The target is FAD assembly factor SdhE from Pseudomonadota.

Target sequence: MTHDDRVKKLRFRAWRRGFRELDLLMGAFADQHLARLDDQGLDAFEALLGENDQDVYAWIIGQSEPPAPFRTEVFDLIRSFRFFARNALGEQGG

Starting antibody Fv, with VH and VL each numbered sequentially: VH: EVQLVESGGGLVKPGGSLKLSCAASGFTFSSYSMSWVRQTPEKRLELVAHIDKKGSKTYYPDTVKGRFTISRDNAKNTLYLQMSSLKSEDTAMYYCTRILNVNLASGYWGQGTTLTVSS VL: DIVMTQSHKFMSTSVGDRVSITCKASQDVDIYLAWYQQRPGQSPKLLIYSLIARHTGVPDRFTGSGSGTDFTFTISSVQAEDLAVYYCQQNDSSLFTFGGGTKLEIK

In silico complex, binder last:
């Protein structure tokens, strides 16, 4: 499977997890940033897609800390993506 | 422990050529993109060349394009910069850098090697 | 080329003060903004990547923020060892570029 094909599949999965808030966040992140990641980065993103949606969302918004295996550069990139989007729009709270 | 050791710098006349090397250790060299970044006498930092982990894609700013060639030997854990048609404005400290996996930030820097281009 | 501008070449501060260094990009660089520290006689060191993420071993007094084209690097309580030049970098492009640097002087 080519890198492009893998990115398309992961984008599709990110938008269709069935948890609206996480779909919007992970899906938008995938649309804008996933293609830049190498295979290791795509592996880290895919691992997050395999976790419990409520847990992943809680990690991203800072309600709880991710376990050590998920404290990756890709996870940091997702949190920075959320921070940037919130600051650009002037949104507060949540 | 990540180590990057540059070598090959020196004094060269305008129009001359020089090849820099960077010996890498303490990490899986083939898993990381690499760059050469230079620091001018005015202390400005400038990208010189960037190469992906496989060596298949290279990037150069217009200031050096056509004169400089970045390459890597993943079997020898070595990054190279071949420089030709050197100009006085190429005078700088040249750093070998290891790039992060998620973006093009320079996560680790060598000590640098100095190139002086003077008549 | 994406031009990165640090409007202040020099800043003076005292130990314990809060200081902020600014950086402006000539176009939107998304979250692809990094900050580096270069102490006298040393190579640059990565402090902040992806806008807000601290690199390994970087103390939490160093923070990044910003949006659009305007970015800020803050030291919450300056220490004597923070005497350095600080550079921003956009890496939205494979032809990444640095700001001109801001030298922090401690009185």

All structures and binding outcomes here are computational predictions, not measurements.

## Variant 1: Arginine in CDR-H3

What does VH Asn101→Arg do to the starting design?

Result: The two score about the same. Asparagine makes a backbone hydrogen bond to target Glu73. Arginine gives this up, instead forming a salt bridge with target Asp38 and a hydrogen bond to Gln40. The exchange appears to be even, and the edit is dropped.

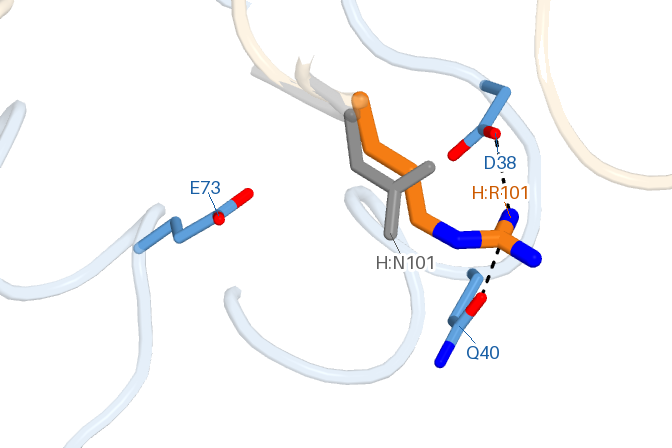
VH Asn101→Arg, with the old side chain gray, the new one orange, and target Asp38, Gln40 and Glu73 blue. The close-ups each come from a single predicted structure, whose polar contacts are dashed; a bond that most other predictions lack is treated as absent in the text.

## Variant 2: A longer amide

How does VH Asn101→Gln compare?

Result: Predicted binding is essentially unchanged. Glutamine keeps the backbone bond to target Glu73, rests against that residue and hydrogen-bonds to Gln40. The added contacts bring no clear benefit, so the starting design stays.

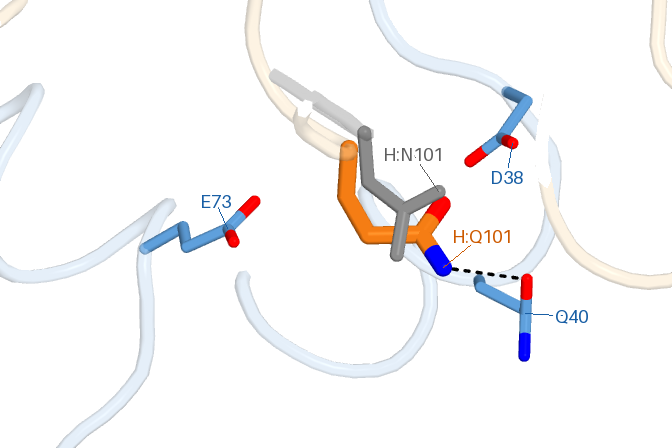
VH Asn101→Gln beside target Asp38, Gln40 and Glu73.

## Variant 3: Two VL loops

What happens when VL Ile31→Thr is paired with VL Asp92→Ile?

Result: The variant is a far poorer predicted binder. VL Ile31 nestles among target His33, Leu77, Ser80, Phe81 and Phe84, while VL Asp92 holds target Arg36 through a salt bridge and a backbone hydrogen bond. The model cannot place the variant reliably. Added polarity in a greasy patch, the lost charge, or both could be responsible.

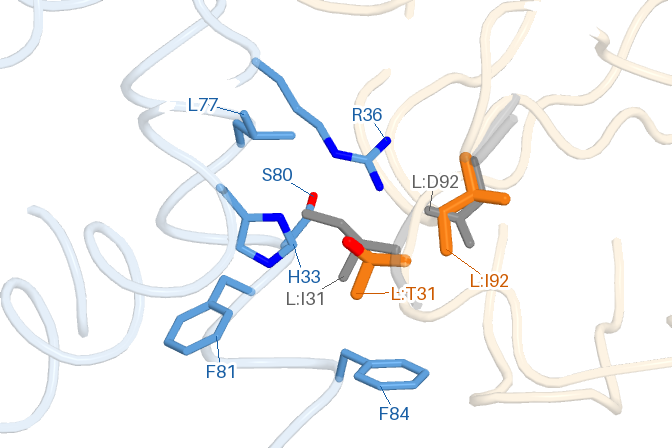
VL Ile31→Thr and Asp92→Ile laid onto the earlier design's pose, with target His33, Arg36, Leu77, Ser80, Phe81 and Phe84.

## Variant 4: An edit in each chain

What about VH Asn101→Val with VL Asp30→Ser?

Result: This pair scores above the starting design, and both edits carry forward. Valine retains the backbone bond to target Glu73 and adds packing against Gln40 and Glu73. VL Tyr49 now meets that glutamate too. VL residue 30 only grazes the target before and after. Snugger packing may explain the gain, but neither edit can be credited alone.

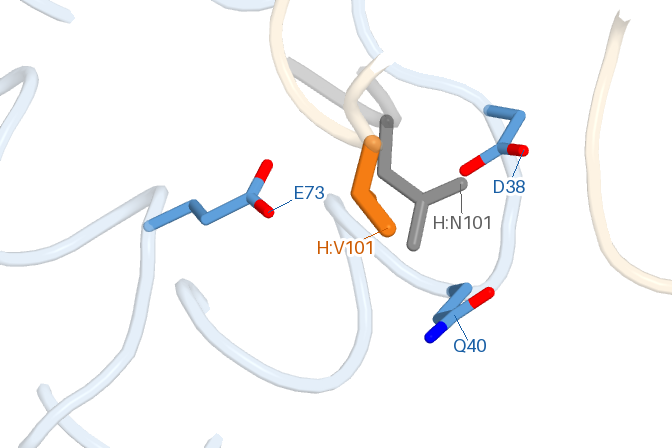
VH Asn101→Val with target Asp38, Gln40 and Glu73.

## Variant 5: A ring in CDR-L2

How does VL Ala53→Tyr fare?

Result: By the model, it is far less likely to bind than the best design so far. Alanine's methyl group sits against target Asp76, whereas the tyrosine variant has no dependable pose. A large ring may not fit so close to the helix.

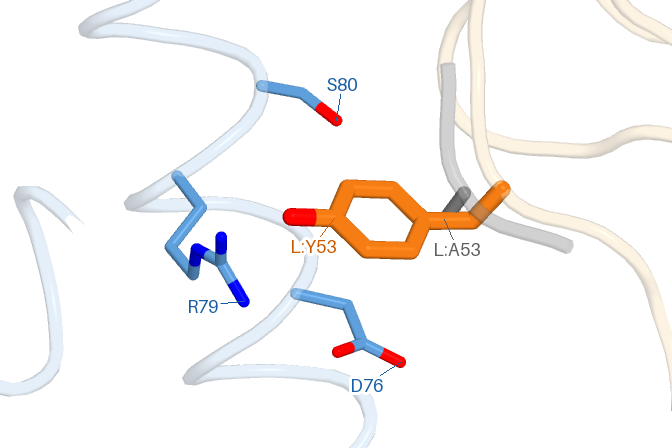
VL Ala53→Tyr near target Asp76, Arg79 and Ser80.

## Variant 6: A framework position

What follows from VL Tyr49→Thr?

Result: The variant is expected to be a weaker binder. Tyrosine lies against target Glu73 and Asp76 and hydrogen-bonds to the latter. Threonine makes no lasting contact, probably because it is too short to reach.

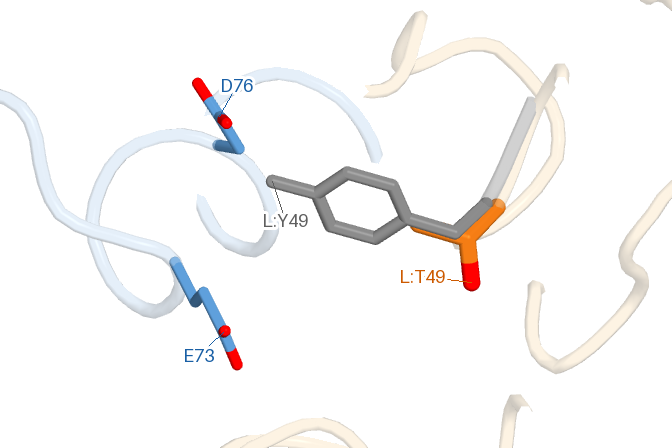
VL Tyr49→Thr with target Glu73 and Asp76.

## Variant 7: Two valines

What is the effect of VL Ile31→Val together with VL Leu51→Val?

Result: It scores far below the best design so far. VL Ile31 spans the patch from target His33 to Phe84, and VL Leu51 touches target Phe83 and Phe84. Each valine reaches only Phe84. This suggests that reach matters as well as hydrophobicity, though each edit's share is unknown.

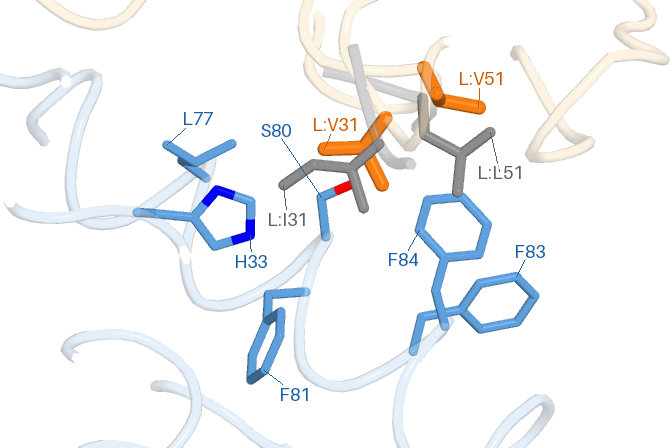
VL Ile31→Val and Leu51→Val among target His33, Leu77, Ser80, Phe81, Phe83 and Phe84.

## Variant 8: Serine in CDR-L2

How does the design respond to VL Ile52→Ser?

Result: It becomes a much poorer predicted binder. Isoleucine leans on target Ser80 and Phe83, and with serine the binding arrangement is uncertain. A small polar side chain presumably covers the phenylalanine less well.

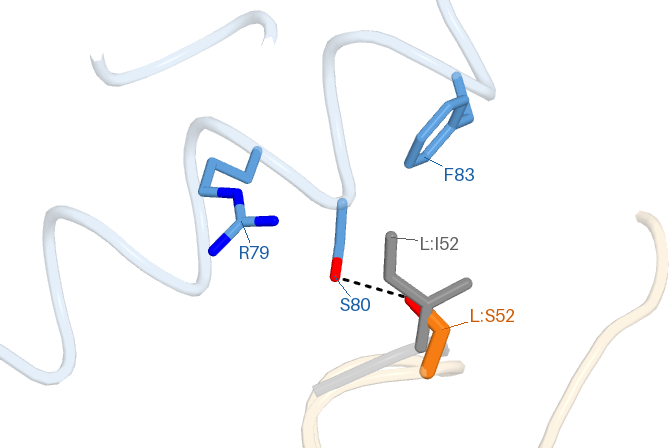
VL Ile52→Ser near target Arg79, Ser80 and Phe83.

## Variant 9: Proline in CDR-H3

What does VH Ser106→Pro change?

Result: The variant is superior by the score and becomes the best design so far. Neither residue makes steady contact with the target. Elsewhere, VH Lys53 gains a hydrogen bond to target Gln40, and VH Asn103 gains backbone and side-chain bonds to target Glu73. Proline restricts backbone motion, so it may hold the loop in a helpful shape.

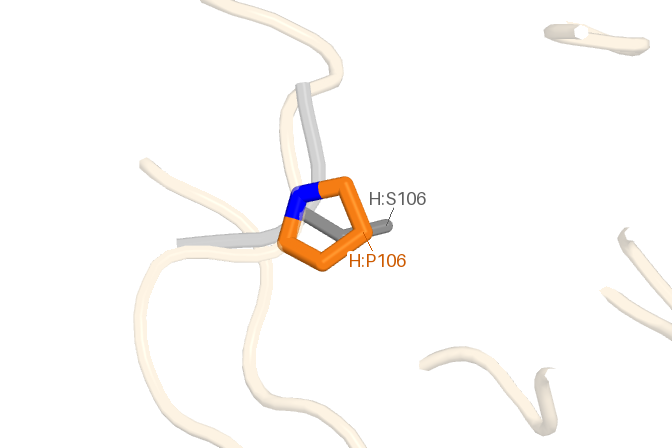
VH Ser106→Pro, with no target residue close enough to draw.

## Variant 10: CDR-H2 and CDR-L1

Where does combining VH Lys53→Leu and VL Tyr32→Asn lead?

Result: Binding is expected to be far weaker. The lysine forms a salt bridge with target Asp38 and hydrogen-bonds to Gln40, which leucine's side chain cannot do. The tyrosine bonds to target His33 and packs against His33, Arg36 and Leu77. The variant has no trustworthy pose, and either loss could matter.

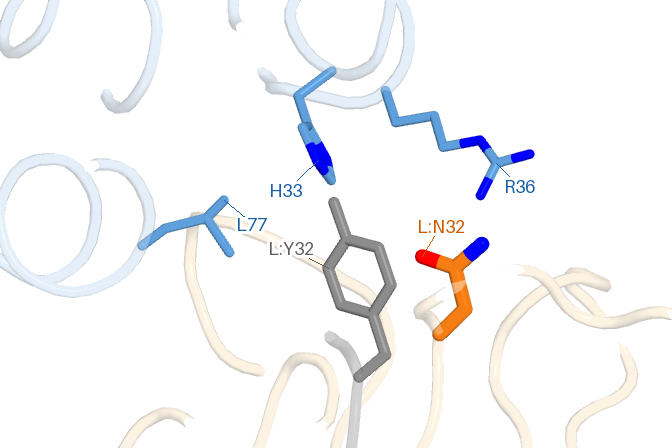
VL Tyr32→Asn with target His33, Arg36 and Leu77.

## Variant 11: Arginine in a new setting

How does VH Val101→Arg do in the edited loop?

Result: It scores below the best design so far. Valine's packing and its backbone bond to target Glu73 give way to a hydrogen bond with Gln40. VH Lys53 loses its own bond to that glutamine, and VH Leu100 and Val102 lose contacts with target Glu73. Arginine was neutral against asparagine, but here it forms no salt bridge and seems to disturb a better-seated loop.

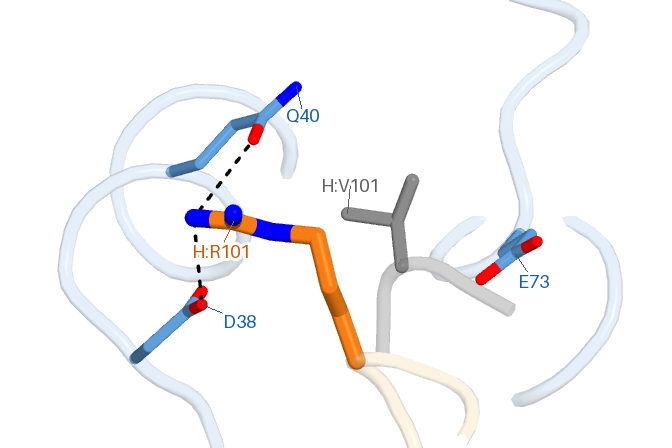
VH Val101→Arg beside target Asp38, Gln40 and Glu73.

## Variant 12: From amide to hydroxyl

What comes of VH Asn103→Thr?

Result: This is a better predicted binder, and the edit is kept. Both residues make backbone and side-chain hydrogen bonds to target Glu73, so the contacts do not explain the gain. Threonine's branched side chain might steady the loop.

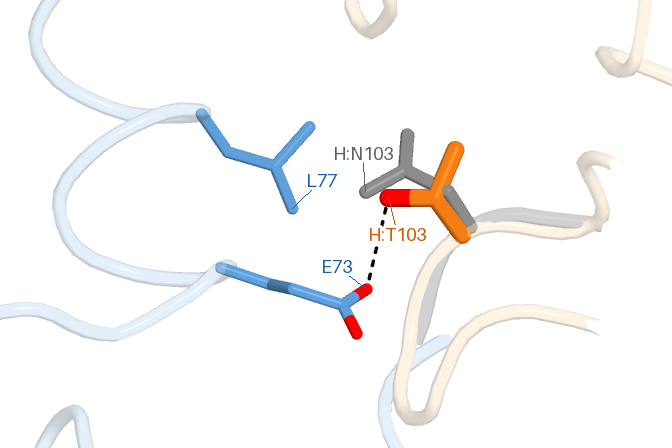
VH Asn103→Thr with target Glu73 and Leu77.

## Variant 13: Phenylalanine in the framework

What difference does VL Tyr49→Phe make?

Result: The variant is inferior by the score. The ring still touches target Asp76, but the hydrogen bond and the packing against Glu73 are gone. Since threonine also fares worse here, the position appears to need a hydroxyl held at tyrosine's reach.

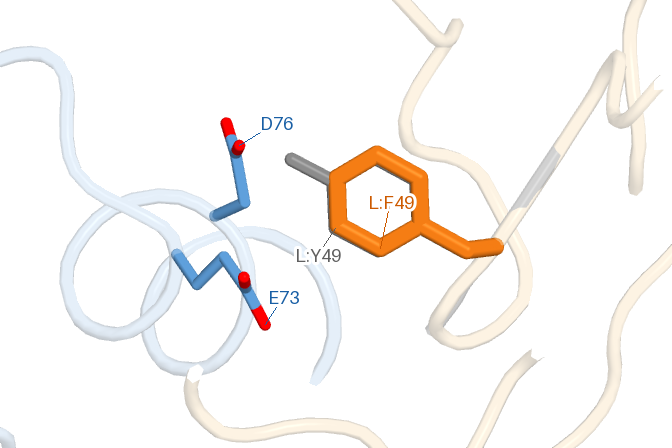
VL Tyr49→Phe beside target Glu73 and Asp76.

## Variant 14: Serine in CDR-H3

How does VH Ile99→Ser turn out?

Result: It scores roughly level with the best design so far and is not kept. Neither side chain engages the target steadily. VH Val101 picks up packing against target Glu73, and VH Thr103 against target Leu77, without evident benefit.

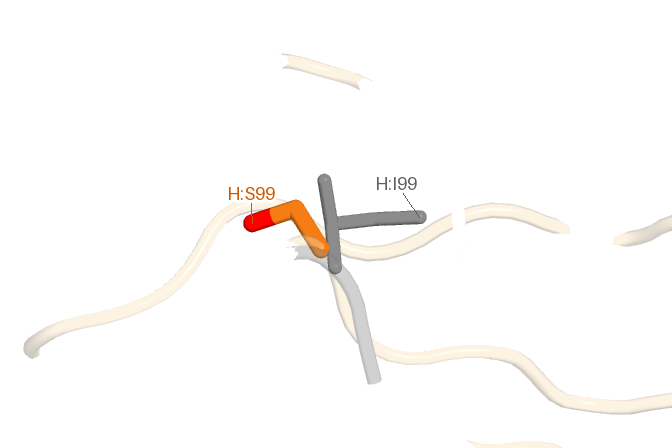
VH Ile99→Ser, with no target residue near enough to show.

## Variant 15: CDR-L2 revisited

What does VL Ile52→Ser do with VH Pro106 and Thr103 in place?

Result: By the model, the variant is less likely to bind, though the drop is smaller than before. Serine hydrogen-bonds to target Ser80, and VL Ser50 gains contact with target Leu77. However, VL residues 51, 52 and 65 all lose their packing against target Phe83, which apparently outweighs those gains.

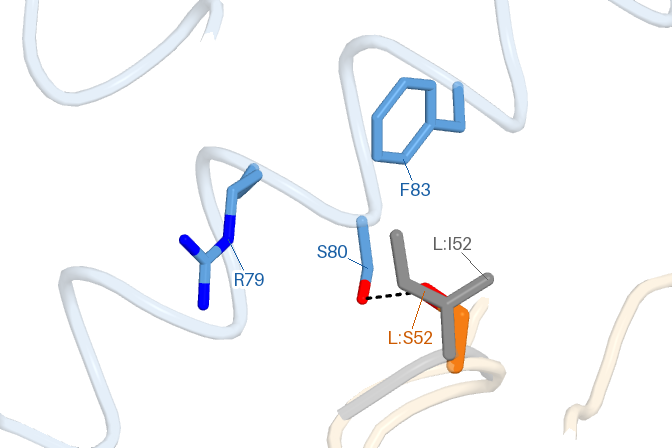
VL Ile52→Ser with target Arg79, Ser80 and Phe83.

## What the predictions favor

The best design overall is variant 12, carrying VH Asn101→Val, VH Asn103→Thr, VH Ser106→Pro and VL Asp30→Ser. It is a far better predicted binder than the start, and its interface is modelled with confidence.

Final sequence: VH: EVQLVESGGGLVKPGGSLKLSCAASGFTFSSYSMSWVRQTPEKRLELVAHIDKKGSKTYYPDTVKGRFTISRDNAKNTLYLQMSSLKSEDTAMYYCTRILVVTLAPGYWGQGTTLTVSS VL: DIVMTQSHKFMSTSVGDRVSITCKASQDVSIYLAWYQQRPGQSPKLLIYSLIARHTGVPDRFTGSGSGTDFTFTISSVQAEDLAVYYCQQNDSSLFTFGGGTKLEIK

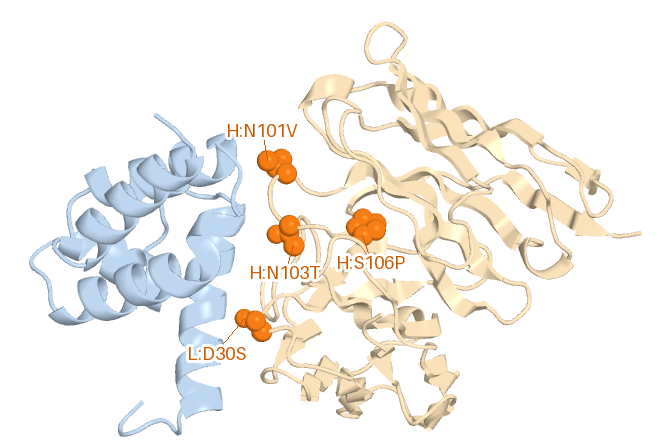
The final complex, with the target pale blue, the binder pale orange and side chains that differ from the start as orange spheres.

On VL, the predictions favor full-sized hydrophobic side chains at Ile31, Leu51 and Ile52, covering the target helix from Leu77 to Phe84. Beside target Asp76, they favor a small VL Ala53 and the ring and hydroxyl of VL Tyr49.

On VH, they favor a CDR-H3 that hydrogen-bonds to target Glu73 through VH Val101, Val102 and Thr103, perhaps shaped by Pro106. They also support keeping VH Lys53 at target Asp38, VL Asp92 at target Arg36 and VL Tyr32 at target His33, although these are changed only in paired edits.

The changes to avoid, by the model, are shrinking the hydrophobic VL cluster or making it polar, adding bulk at VL 53, replacing VL Tyr49, and trading VH Val101 for arginine.